# Mutating a minibinder against cyclopentanol dehydrogenase

A helical phenylalanine lay at the heart of this site on bacterial cyclopentanol dehydrogenase, in a hydrophobic patch beside an exposed strand edge. The starting design was a 63-residue minibinder.

Target sequence: MRLENKVALFSGGARGMGAVEAKLFAQEGAKVVIGDMLEDDGHQIEAEINESGGSCVFIPLDVSDEDAWQKAVTETVARFGKLDTLVNNAGIYRAHNVEETSSDEWDQVMDINAKGVFLGTKHATPAMRNSGGGSIVNISSVAAL

Starting binder: MSELEPEIKKSTFNIDGNPITIRFIKYKPDGGPEDLEEQYEELAEVVAELVYEADEERKEKKQ

Co-folded model of the target and the binder:
């Protein structure tokens, strides 16, 4: 299995691209942590992976919340012994014309799509250093921009 | 030909001799909603391969 002995944390892992990534990583031998605010969907993906013989833990994670990132990284290391892979997958898209986009709506998009990537990278990096290195994958959809 | 052509940018930085690879994947969803799952499977494969390749590179350098 090409990802055997990897421990990967996914933001936005409860649906869509993140869920597909998490399932593939688990199929390839990785231990997977999925972080999302969608708890029901997240627990369903967790159950599907574990029932298929993989290893998955769901953790509530608002990617704009620094304390949530700290807890997610700490729990990943506590559960699986390390963190060597981070996939910054969480993102939102608002399909508004510019005249209909409020300042608050803009701030929400930036908090998730930009600040979330920064916070994930900031807090995962020490754990990756302690694991002897690692990989960070940042995912962006052009249609959201 | 595949309509899903992600743009990939690669960099690596070191912290105390421990290389951390960073990969930026920019993609444009193409087609309708029924094509999204297939596109997600293709992107997930790209992500898994990038992680695998970076890990193999780190192993080679430690030898």

The binder's second strand paired with the target's strand from Gly134 to Val142, while its helix covered the target's Met17, Val20 and Phe25. Every structure here was modelled, and each reported effect rests on a computed assessment of the interface, not on a measurement. Each round mutated the incumbent, the best binder so far, and was judged against it.

## Round 1

The binder received phenylalanine in place of Tyr27 and tyrosine in place of Leu43. Tyr27 had lain along the target's Ile139, Ser140 and Ser141, and Leu43 against its Met17. Predicted binding was essentially unchanged, so the starting design stayed. Both new rings touched Met17, and Phe27 kept a backbone hydrogen bond to Ser140, suggesting that the tyrosine hydroxyl was dispensable.

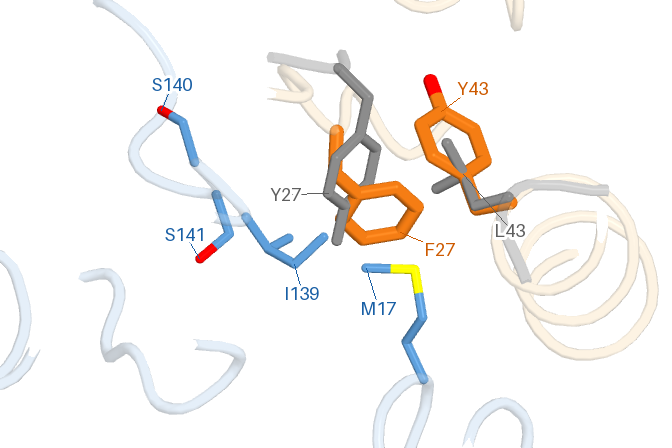
Phenylalanine in place of Tyr27 and tyrosine in place of Leu43 near target Met17 and Ile139 to Ser141, with old side chains gray, new ones orange and target residues blue. In every panel, a dashed line is a polar contact in that particular model; the description keeps to bonds found in a majority of the models.

## Round 2

Methionine went in place of Asn18, which had touched the target's Arg129 and Gly132, and asparagine in place of Asp55, which had a salt bridge to its Lys6. The variant underperformed badly in silico and was dropped. The complex could not be modelled reliably, leaving no contacts to explain the loss or assign it to either mutation.

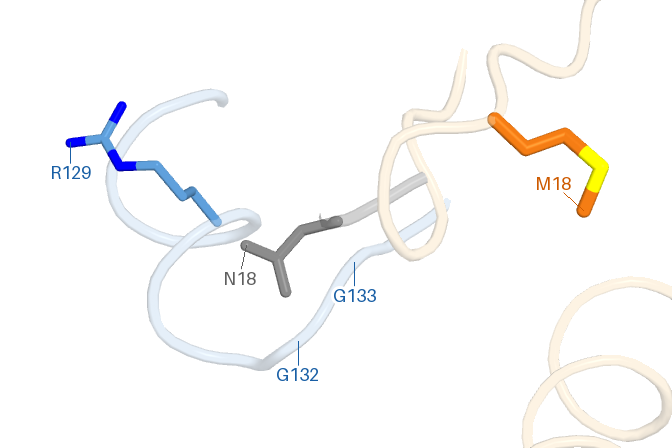
Methionine in place of Asn18, laid onto the incumbent's pose near target Arg129, Gly132 and Gly133.

## Round 3

This round put threonine in place of Ile22 and valine in place of Ala48. Ile22 had only grazed the target's Ile136 and Asn138, while Ala48 rested on its Phe25. The modelled interaction got stronger, and the variant became the incumbent. Thr22 settled against Ile136, and Val48 reached the target's Arg2, Leu3 and Leu24 as well as Phe25. Fuller hydrophobic packing plausibly helped, though neither mutation was tested alone.

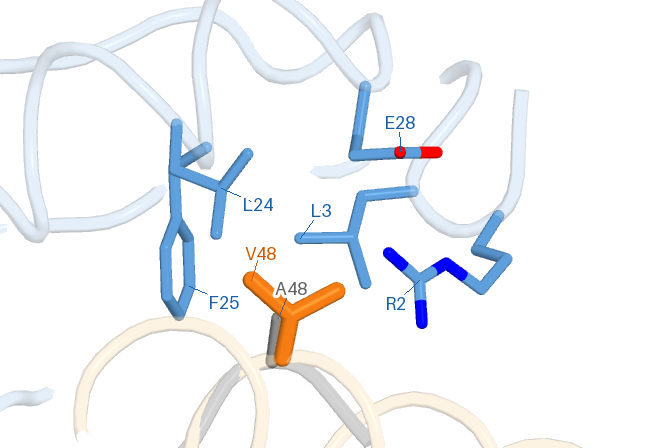
Valine in place of Ala48 among target Arg2, Leu3, Leu24, Phe25 and Glu28.

## Round 4

The mutations were tyrosine in place of Ile20, which had nestled among the target's Thr125, Met128 and Ile136, and histidine in place of Lys26, which had touched its Val142. Predicted binding was weaker, and both were discarded. Tyr20 shifted toward the target's Arg129 and Gly133, His26 made little contact, and the binder's Pro19 lost its backbone bond to Gly134. The ring may have been too bulky, disturbing the strand pairing.

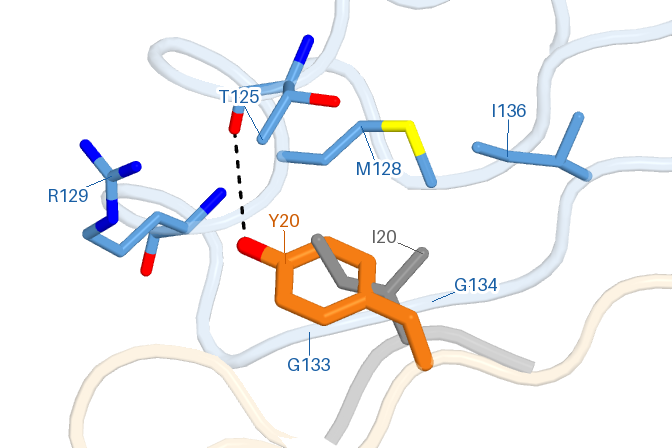
Tyrosine in place of Ile20 near target Thr125, Met128, Arg129 and Ile136.

## Round 5

Glutamine was tried in place of Ile25, which had packed against the target's Val137 and made backbone bonds to Asn138 and Ser140. The modelled interaction got much weaker, so the incumbent stood. Gln25 kept those bonds but touched Ile139 instead of Val137. A polar amide between hydrophobic side chains probably gave up water without finding a bonding partner.

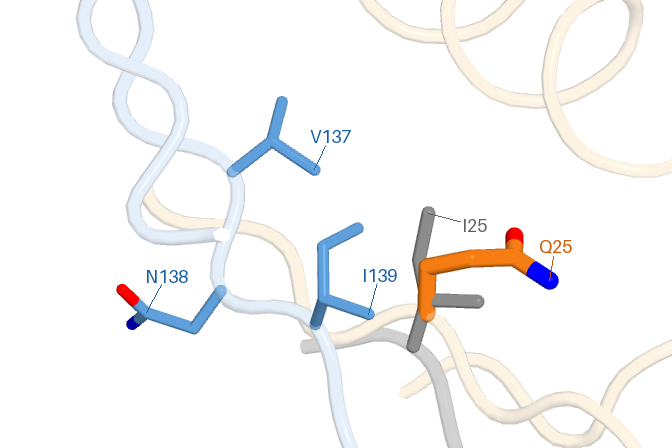
Glutamine in place of Ile25 beside target Val137, Asn138 and Ile139.

## Round 6

Valine went in place of Ile25, the neighbour of the target's Val137, and in place of Glu45, a salt-bridge partner of its Arg2. The variant performed comparably in silico and was not kept. Val25 moved to Ile139, as glutamine had, which pointed to polarity as the earlier problem. Val45 traded the salt bridge for contact with the target's Leu24.

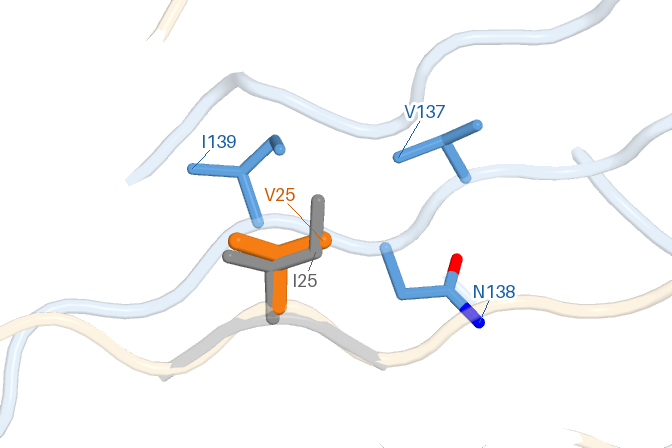
Valine in place of Ile25 beside target Val137, Asn138 and Ile139.

## Round 7

Next came serine in place of Phe24, which had leaned on the target's Asn138, and aspartate in place of Glu49, which had paired with its Arg2. Predicted binding held level, leaving the incumbent in place. Asp49 preserved the salt bridge despite its shorter reach. Ser24 scarcely met Asn138, so the ring had apparently contributed little.

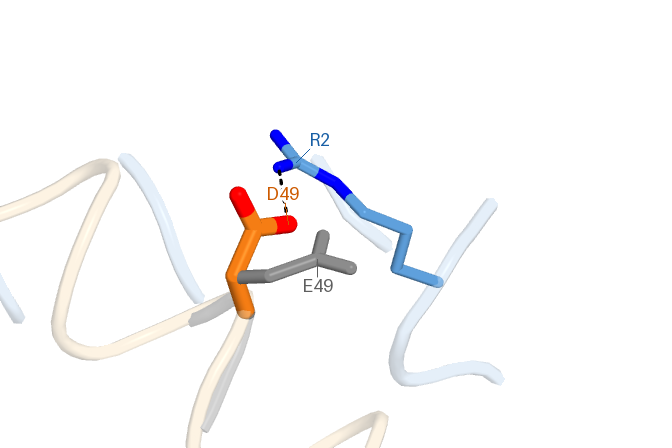
Aspartate in place of Glu49 near target Arg2.

## Round 8

Serine was placed in the binder in place of Asp55, and valine in place of Arg58. Asp55 had paired with the target's Lys6, while Arg58 hydrogen-bonded to Gly134 and Ser135 but sat near that lysine's like charge. The modelled interaction stayed about the same, and neither was adopted. Ser55 hydrogen-bonded to Lys6, and Val58 had no lasting contact. Relief of repulsion may have offset the lost bonds.

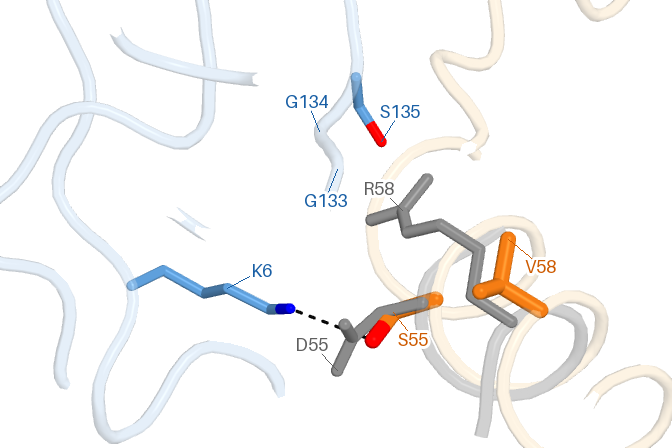
Serine in place of Asp55 and valine in place of Arg58 near target Lys6 and Gly133 to Ser135.

## Round 9

Glycine went in place of Tyr27, which had covered the target's Ile139 to Ser141, and asparagine in place of Glu41, which had brushed its Val20. The variant underperformed in silico and was set aside. Gly27 retained only the backbone bond to Ser140, while Asn41 remained peripheral. Lost ring packing and a more flexible strand seemed the likelier causes.

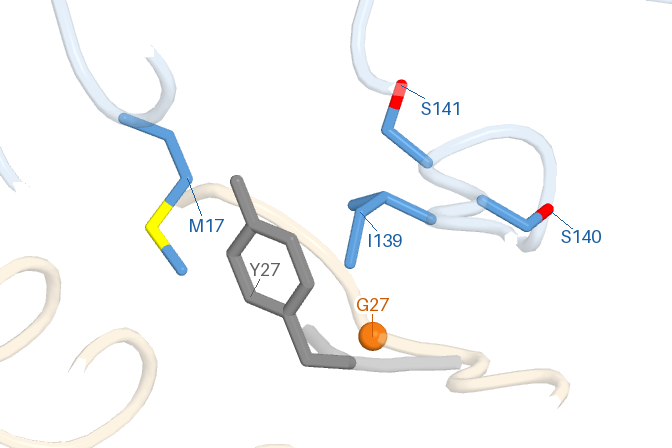
Glycine in place of Tyr27 near target Met17 and Ile139 to Ser141.

## Round 10

This variant had leucine in place of Thr21 and valine in place of Ile25. Thr21's side chain had hydrogen-bonded to the target's Gly134 and Ser135, and Ile25 had touched its Val137. Predicted binding was weaker, so the incumbent remained. Both positions kept only their backbone bonds, and the binder's Ile15 and Asp16 lost contact with Arg129. Since Val25 had been tolerated in round 6, suspicion fell on losing the threonine, though that was not isolated.

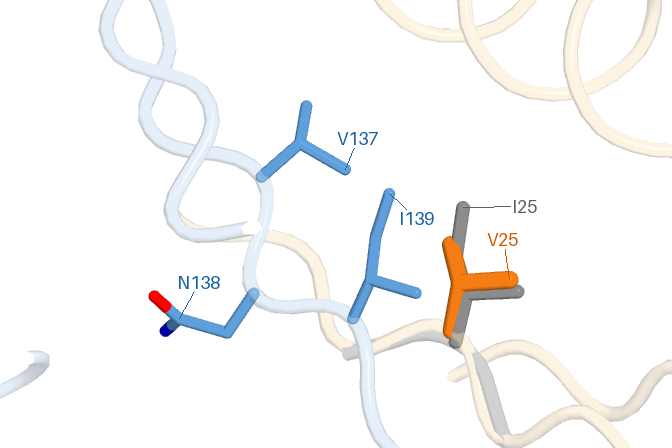
Valine in place of Ile25 alongside target Val137, Asn138 and Ile139.

## Round 11

The sole mutation was leucine in place of Ile25, which had rested on the target's Val137. The modelled interaction hardly moved, and isoleucine was retained. Leu25 held the backbone bonds and packed against Ile139. Hydrophobic character seemed to matter more here than exact shape.

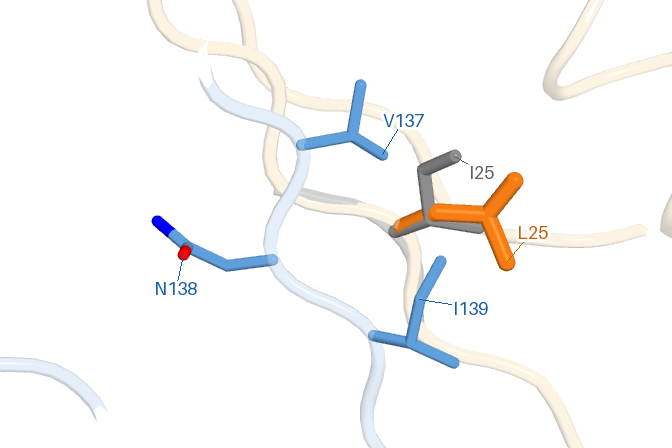
Leucine in place of Ile25 beside target Val137, Asn138 and Ile139.

## Round 12

Leucine was tested in place of Val51, which had sat among the target's Leu3, Phe25, Thr85 and Ser135. The modelled interaction got weaker, and valine stayed. Leu51 reached Val137 but left Leu3 and Ser135, suggesting that the longer side chain fitted this hollow less well.

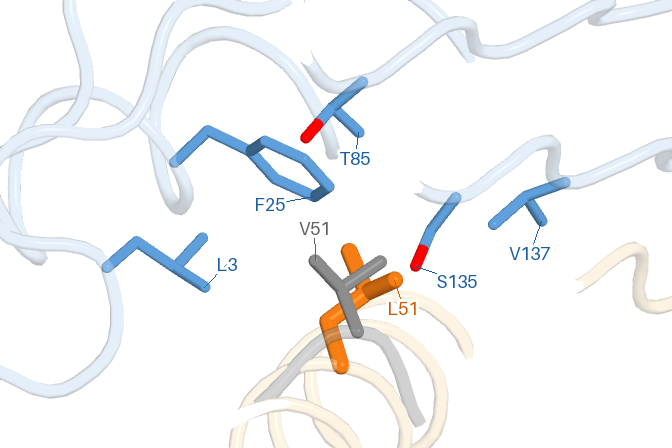
Leucine in place of Val51 among target Leu3, Phe25, Thr85, Ser135 and Val137.

## Round 13

The binder took valine in place of Ile15, which had touched the target's Thr125 and Arg129, and tryptophan in place of Tyr27, which had lain over Ile139 to Ser141. The variant outperformed the incumbent in silico and replaced it. Val15 kept the same partners, while Trp27 packed on Ser141 and bonded to the Ser140 backbone. These contacts did not explain the gain, and neither mutation could be credited alone.

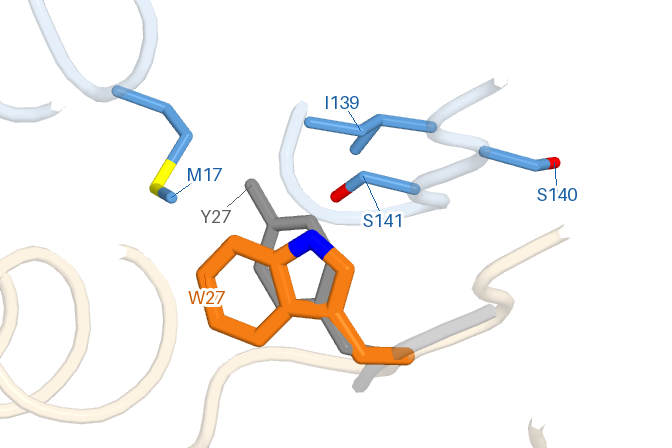
Tryptophan in place of Tyr27 near target Met17 and Ile139 to Ser141.

## Round 14

Phenylalanine went in place of Arg23, which in the incumbent made only backbone bonds, to the target's Ile136 and Asn138. Predicted binding was stronger, and this became the new incumbent. Phe23 kept those bonds and added packing against Val137. A nonpolar ring probably suited that hydrophobic surface better than a charged side chain.

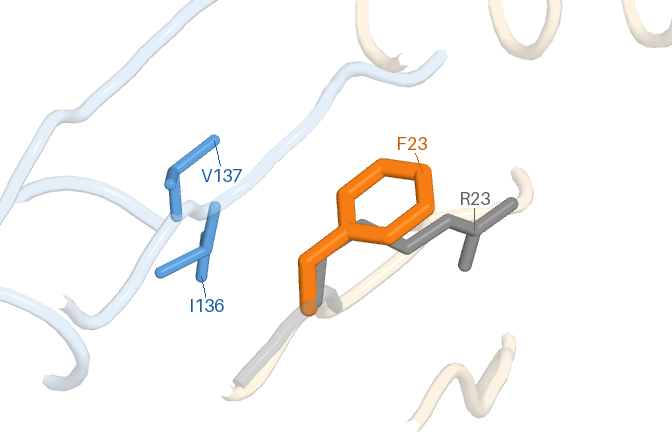
Phenylalanine in place of Arg23 beside target Ile136 and Val137.

## Round 15

The mutations were alanine in place of Lys26, which had touched the target's Val142, and isoleucine in place of Leu43, which had touched its Met17. In silico the variant matched the incumbent without displacing it. Ile43 still met Met17, and Ala26 only skimmed Ser140, implying that the lysine's packing mattered little.

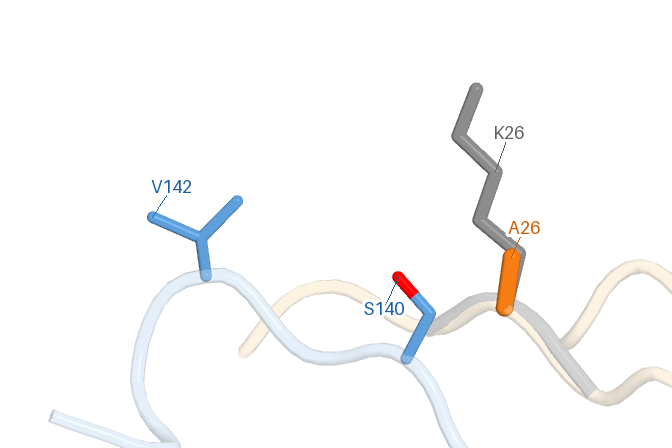
Alanine in place of Lys26 near target Ser140 and Val142.

## Round 16

Glutamine went in place of Glu5, which had no stable target contact, and histidine in place of Glu37, which had grazed the target's Val20. Predicted binding was much the same, and the incumbent was kept. Both new residues were equally peripheral, which likely explained the lack of effect.

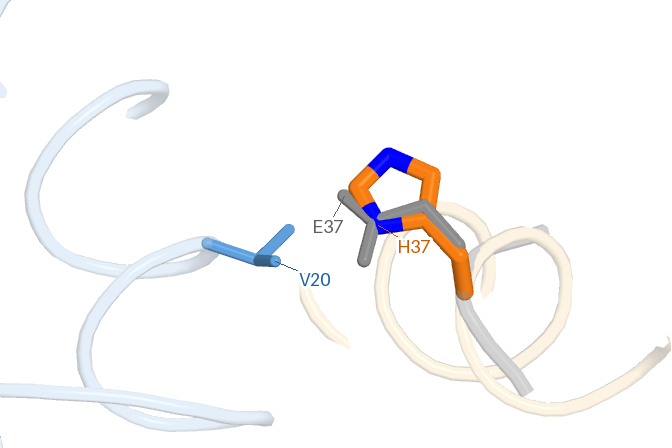
Histidine in place of Glu37 near target Val20.

## The resulting design

The best design came from round 14 and carried Val15, Thr22, Phe23, Trp27 and Val48. It far outperformed the start in silico, with a confidently predicted interface.

Final binder: MSELEPEIKKSTFNVDGNPITTFFIKWKPDGGPEDLEEQYEELAEVVVELVYEADEERKEKKQ

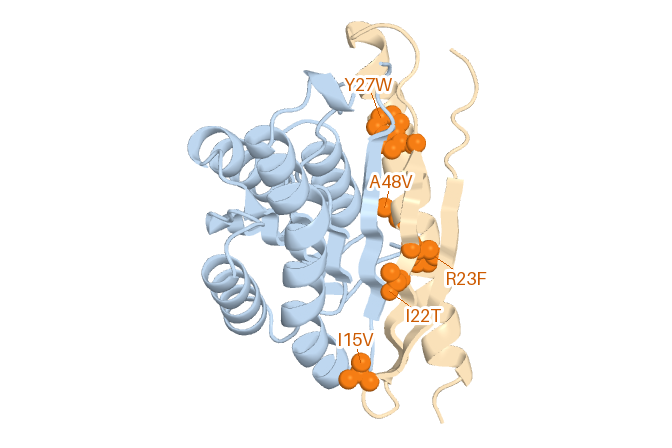
The final complex, with the target pale blue, the binder pale orange and side chains that differ from the start as orange spheres.

## What the predictions favored

The predictions favored a binder strand paired along the target's Gly134 to Val142, with hydrophobic side chains over Val137 and Ile139. Phenylalanine at binder position 23 was the only individually demonstrated gain. Position 25 accepted isoleucine, leucine or valine, and position 27 appeared to want an aromatic ring. Isoleucine at 20 and threonine at 21 looked worth keeping, on evidence from paired mutations.

On the binder's helix, compact valines at 48 and 51 suited the patch around the target's Leu3 and Phe25. Individual salt bridges to its Arg2 and Lys6 seemed replaceable, and binder positions 24 and 26 tolerated small residues.

The clearest things to avoid were polar glutamine at 25 and the longer leucine at 51. Tyrosine at 20, leucine at 21, glycine at 27, and methionine at 18 with asparagine at 55 also accompanied weaker predicted binding, although none was tested alone.